# Tuning a minibinder against a RelE/ParE family toxin

The target is a bacterial RelE/ParE family toxin from a type II toxin-antitoxin system.

Target sequence: MTEYSITFARSARKELEALDAKIVNKIFPKIESLSGNSRPHNCIKLQDSRNLWRMRVGNYRVIYTINDSTRLIDIIAVRHRRDAYK

Starting minibinder: DLRFLRAFLRTLKRRLRRTKDPEKRRRLRRNIRFVRRLIRILRKKPAGKKVQRSAKRLAVRNYYNFDPEGAKEFLREHLDDPDARELLRELE

Folding the sequences together gives this model.
Amino acid sequence: MTEYSITFARSARKELEALDAKIVNKIFPKIESLSGNSRPHNCIKLQDSRNLWRMRVGNYRVIYTINDSTRLIDIIAVRHRRDAYK
Amino acid sequence: DLRFLRAFLRTLKRRLRRTKDPEKRRRLRRNIRFVRRLIRILRKKPAGKKVQRSAKRLAVRNYYNFDPEGAKEFLREHLDDPDARELLRELE
């Protein structure tokens, strides 16, 4: 049973660390599920990305990369939808 | 409760000390870093059971992709943890 490995970029780790526990409780299991389904129905591929994807979780967006050859997902950012334009 | 993740971190550090191959050392260090980041994310939060279960699964499954037998060995040493029992069943 092979699935994708997940890593957190430093920025994503810091953002998750700063989030309130109730928000992390909602987002973190969704991040874990990416290891078994890297492209869930609630994700889109970002147009200018070098393999950047965005998954929606409530009012938050999880930005991540997918490398299918190494089976690696790197979580780049976790941002509130209001903060996505900063 | 970070007891499982801290035990796993200690195990990976011990395995790193015994490992000479540079590529295996690099993969071990990557896994150690990942477990440390999980601990940092969770240590200041009252994490629910789902988050704790997800963190344990992420830590072990990332390592399993590198060292399947080592991952299962660790799980067999922690069968008092229901999440470890469940994960071991899935990997066996």

All structures and effects on binding here are computed predictions, not laboratory measurements.

## Round 1: A47K

A47K leaves predicted binding essentially unchanged. In a binder loop, Ala47 only grazes target Asn25, whereas lysine reaches target Ala21 and Val24. Nearby binder Lys45 loses its hydrogen bonds to the target backbone, which may cancel the gain. The starting design remains the current lead.

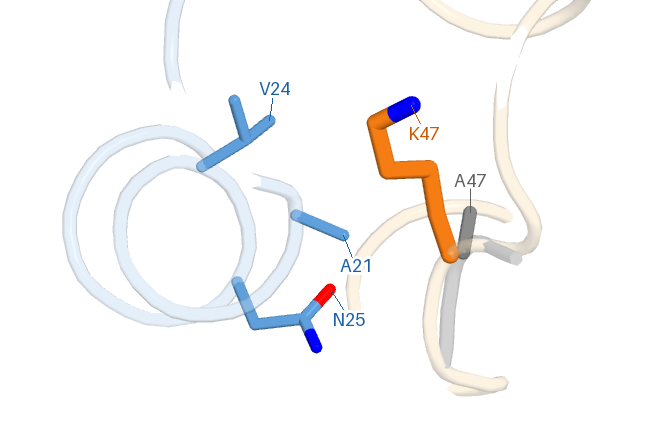
A47K beside target Ala21, Val24 and Asn25, with the old side chain gray, the new one orange and target residues blue. Each close-up shows one of several predicted models, with close polar atoms joined by dashes; the text follows the consensus of the predictions, so the two can differ.

## Round 2: S54F

The predicted effect of S54F is negative. Ser54, in the binder's third helix, rests against target Phe28 and hydrogen-bonds to Glu32. Phenylalanine touches target Pro29 and Glu32 but cannot form that bond, suggesting that a small polar group suits this spot better.

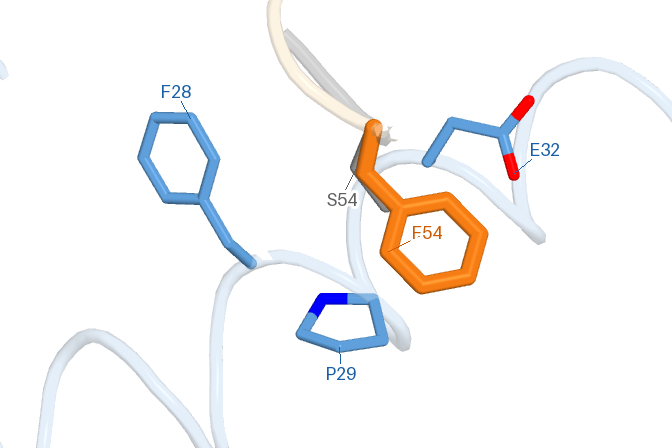
S54F with target Phe28, Pro29 and Glu32.

## Round 3: I41A

With I41A, predicted binding is sharply reduced. Ile41 extends from the binder's second helix to target Phe8, Arg13, Leu16 and Phe28, while alanine scarcely reaches Phe28. The binder shifts and loses contacts along the target strand from Ile6 to Phe8, so Ile41 probably serves as a hydrophobic anchor.

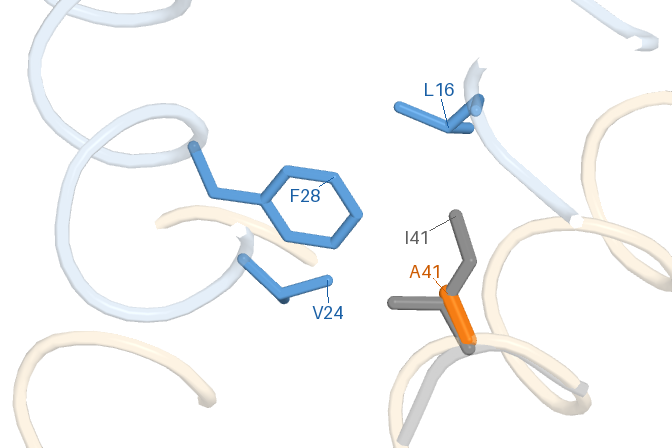
I41A near target Leu16, Val24 and Phe28, with the old binder laid onto the new pose.

## Round 4: L38F+G48S

L38F+G48S has a strongly negative predicted effect. Position 38, in the binder's second helix, still touches target Phe8 and Phe28, and loop position 48 keeps its backbone hydrogen bond to target Asn25. The contacts do not explain the drop, and neither substitution can be singled out.

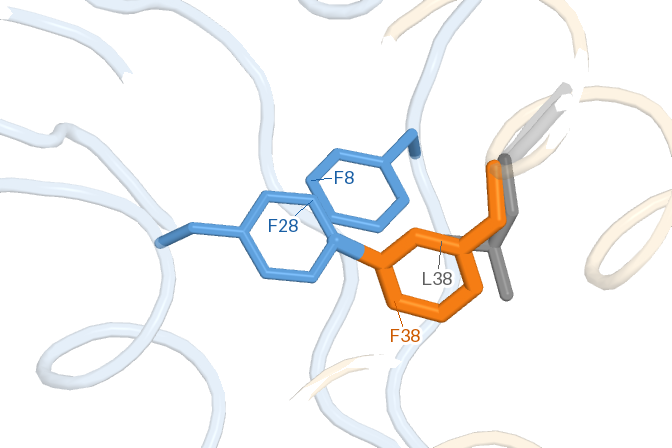
L38F with target Phe8 and Phe28.

## Round 5: N62F

N62F reduces predicted binding. Asn62, in the binder's third helix, lies against target Ser5 and hydrogen-bonds to the backbone of Ile6. Phenylalanine touches target Ser5 and Thr7, but a ring is likely a poor replacement for an amide paired with a strand's backbone.

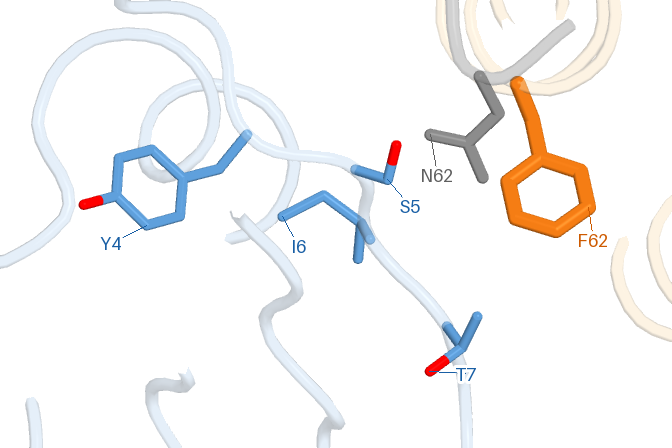
N62F alongside target Tyr4, Ser5, Ile6 and Thr7.

## Round 6: L58I+R61H

Predicted binding improves with L58I+R61H, and this variant becomes the current lead. Both positions lie in the binder's third helix. Ile58 meets target Ile6, Phe28 and Glu32 as leucine did, while His61 stays against target Glu3 without arginine's salt bridge. Isoleucine's different branching may fit this largely hydrophobic patch better, though this round cannot separate the substitutions.

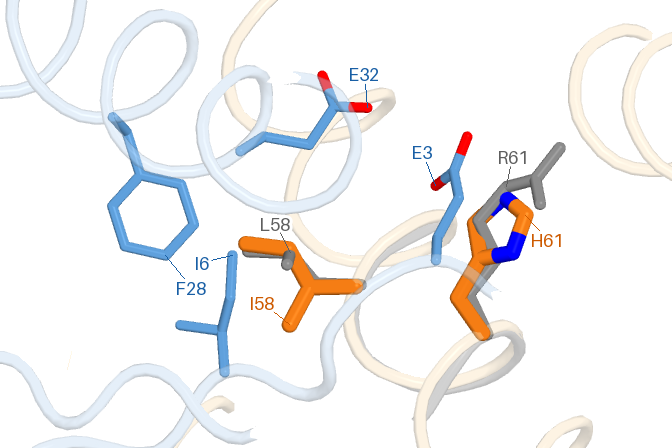
L58I+R61H with target Glu3, Ile6, Phe28 and Glu32.

## Round 7: V51A

V51A has a positive predicted effect and is carried forward. Val51, early in the binder's third helix, touches target Asn25 and Phe28. Alanine keeps both contacts, adds target Val24 and hydrogen-bonds to Asn25 through its backbone. The smaller side chain plausibly lets the helix settle closer.

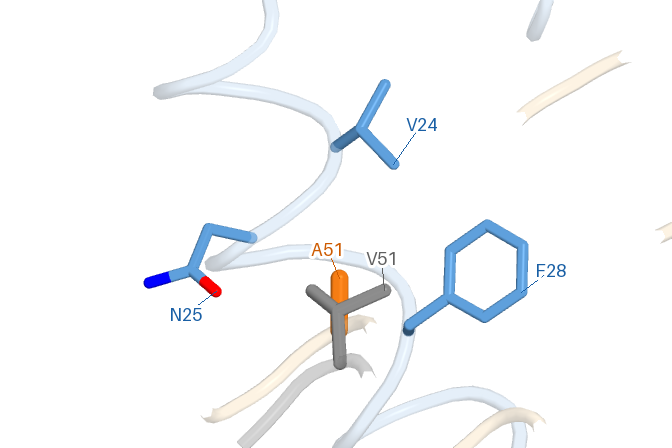
V51A next to target Val24, Asn25 and Phe28.

## Round 8: F34Q+S54E

F34Q+S54E greatly reduces predicted binding. In the current lead, Phe34 of the second helix covers target Ile6, Thr7 and Phe8, and binder Ser54 bonds to target Glu32. The variant cannot be placed reliably, so its contacts are unknown. Repulsion between the new glutamate and Glu32 is one possible cause, but either substitution could contribute.

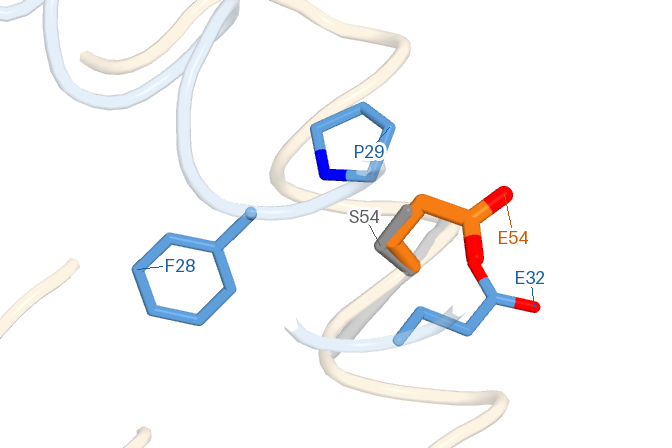
S54E near target Phe28, Pro29 and Glu32, with the variant laid onto the earlier design's pose.

## Round 9: S54F+N65I

For S54F+N65I, the predicted effect is strongly negative. Asn65, in the binder's third helix, hydrogen-bonds to target Ser5 and the backbone of Glu3. No trustworthy bound arrangement emerges for the variant, and neither new side chain can form hydrogen bonds. S54F is already unfavorable alone, and losing the Asn65 amide may add to the damage.

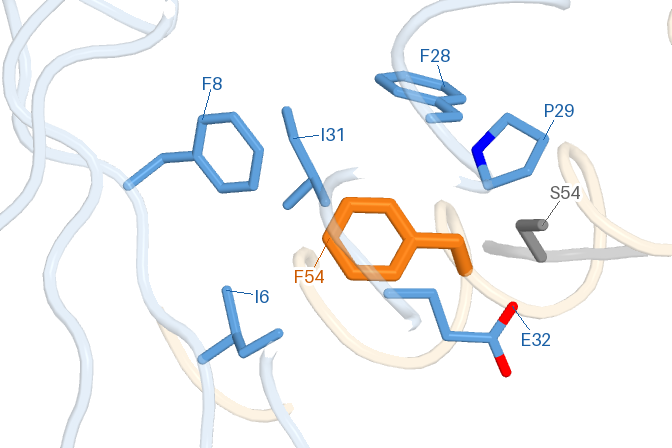
S54F among target Ile6, Phe8, Phe28, Pro29, Ile31 and Glu32.

## Round 10: K50F+N65M

Predicted binding falls steeply with K50F+N65M. Position 50, in the binder's third helix, keeps its backbone hydrogen bond to target Asn25 and now also leans against it. Met65 only brushes target Glu3, Ser5 and Arg71. Losing asparagine's hydrogen bonds looks the likelier cause, though the pairing leaves that unproven.

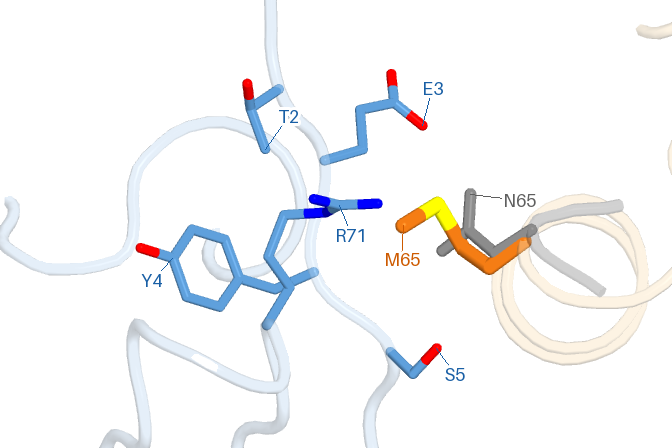
N65M with target Thr2, Glu3, Tyr4, Ser5 and Arg71.

## Round 11: P46L

P46L brings a large reduction in predicted binding. At this binder loop position, both residues make only glancing contact with target Ala21, so direct contacts offer no explanation. Proline may hold the loop in shape: without it, binder Arg37 loses its hydrogen bond to the backbone of target Phe8, and binder Ile41 loses touch with the same residue.

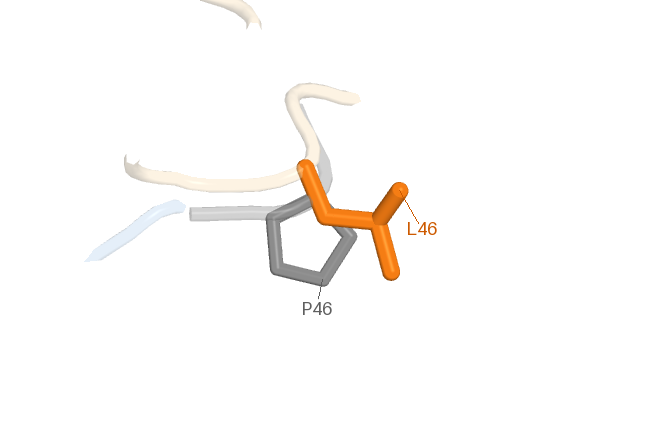
P46L, with no target residue close enough to be drawn.

## Round 12: K44T+K45L

The pair K44T+K45L has a negative predicted effect. In the binder loop, Lys44 lies against target Glu17, which threonine hardly reaches. Leu45 touches target Leu19, Ala21 and Val24 but gives up lysine's hydrogen bonds to the target backbone. Removing two positive charges near target Glu17 and Asp20 may also matter.

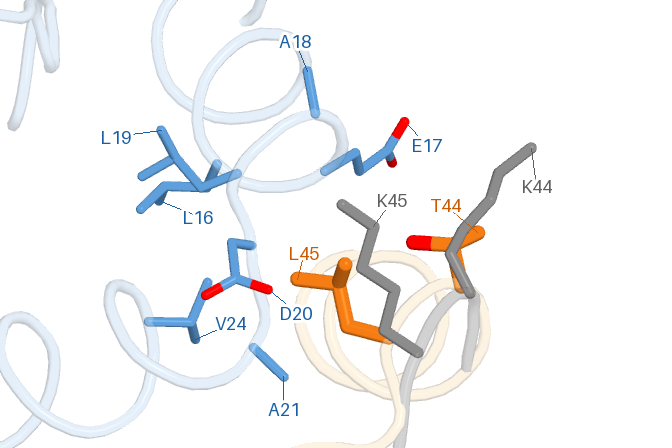
K44T+K45L beside target Leu16 through Ala21, and Val24.

## Round 13: F34T

F34T improves predicted binding and joins the current lead. Where binder Phe34 spans target Ile6, Thr7 and Phe8, threonine touches only Phe8. However, binder Arg37 gains contacts with target Phe8 and Arg10, and binder Ile58 also reaches Phe8. Removing the bulky ring may give these neighbors room to close in.

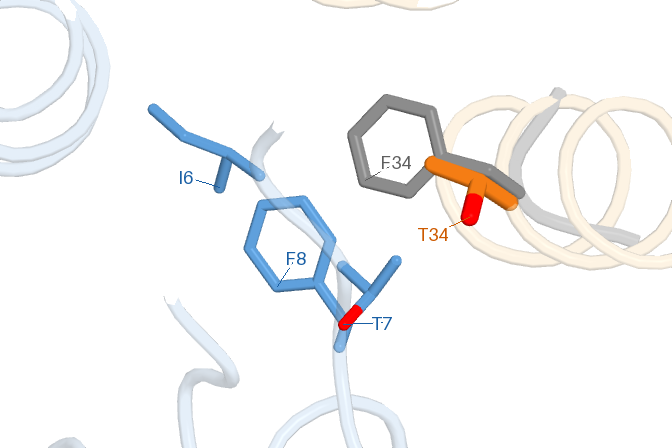
F34T with target Ile6, Thr7 and Phe8.

## Round 14: L42N+N65Y

With L42N+N65Y, the predicted effect is heavily negative, and the variant's placement is too uncertain to read contacts from. Leu42, in the binder's second helix, only skims target Val24 and may mainly support the binder's own fold. Tyrosine replaces the amide that bonds to target Glu3 and Ser5. Either loss could be responsible.

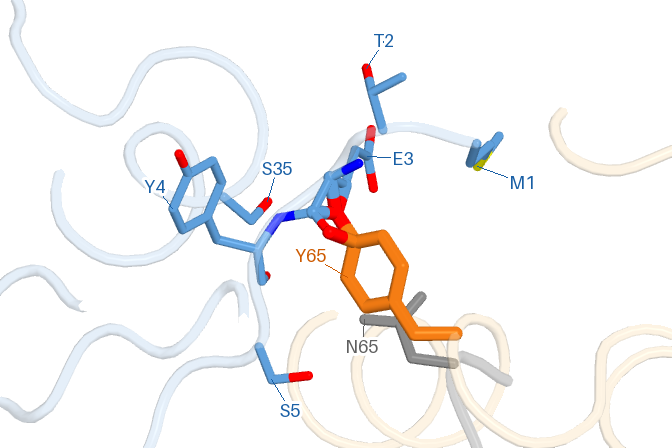
N65Y near target Met1 through Ser5, and Ser35.

## Round 15: K45N

Predicted binding is about the same after K45N, so the current lead stays. In this background, binder Lys45 makes little contact with target Asp20 and Ala21. Asparagine hydrogen-bonds to the backbone of target Ala21 and touches Val24, but binder Ile58 loses target Phe8, perhaps offsetting the gain.

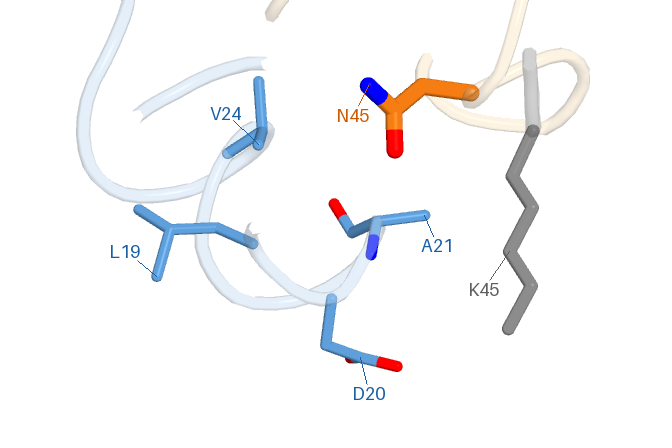
K45N with target Leu19, Asp20, Ala21 and Val24.

## Round 16: H61R

H61R has a roughly neutral predicted effect and is not kept. Binder His61 hydrogen-bonds to target Glu3, and arginine replaces that bond with a salt bridge. Since either serves, L58I may account for the gain in round 6, although the background has since changed.

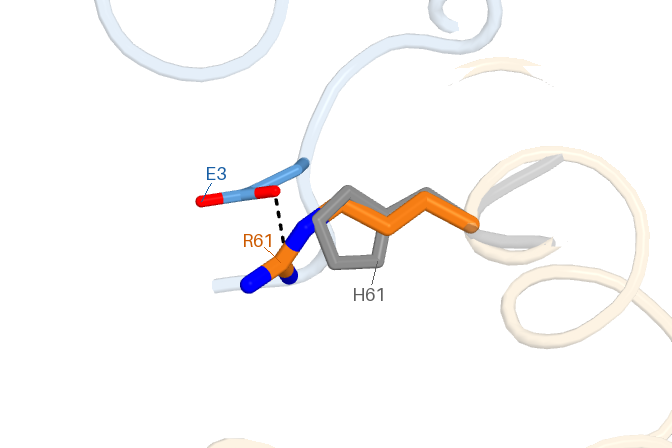
H61R facing target Glu3.

## What the predictions favor

The best design overall carries F34T+V51A+L58I+R61H. Its predicted binding is greatly improved over the start, and its interface is modelled with confidence.

Final sequence: DLRFLRAFLRTLKRRLRRTKDPEKRRRLRRNIRTVRRLIRILRKKPAGKKAQRSAKRIAVHNYYNFDPEGAKEFLREHLDDPDARELLRELE

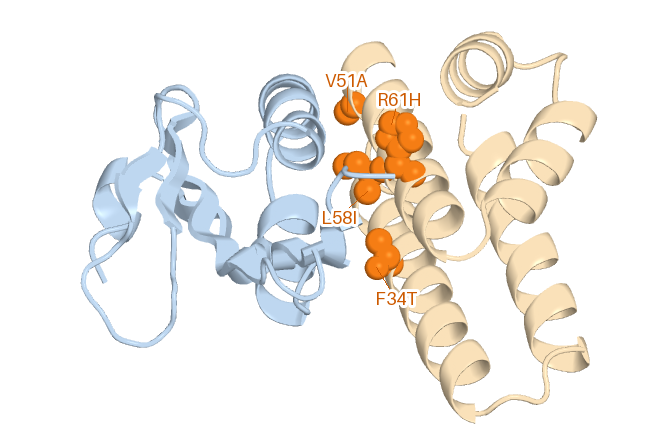
The whole final complex, with the target pale blue, the binder pale orange and the side chains that differ from the start as orange spheres.

The predictions favor aliphatic side chains over the target's hydrophobic patch of Ile6, Phe8, Leu16 and Phe28. Binder Leu38, Ile41 and Ile58 provide them, and shrinking Ile41 to alanine is very costly. Beside this core, smaller residues do better: threonine at binder position 34 and alanine at 51.

Around the patch, the target appears to want compact hydrogen-bonding partners. Binder Ser54 pairs with target Glu32, while binder Asn62 and Asn65 engage the target's Glu3 to Ile6 stretch. Phenylalanine at 54 or 62 is unfavorable, and every variant replacing Asn65 fares much worse, though always alongside another substitution.

Binder Arg40 and Arg57 form salt bridges with target Glu17 and Glu32, respectively, and either histidine or arginine at binder position 61 suits target Glu3. The binder loop tolerates K45N or A47K, but the predictions favor keeping Pro46, despite its minimal contact, and avoiding K44T+K45L.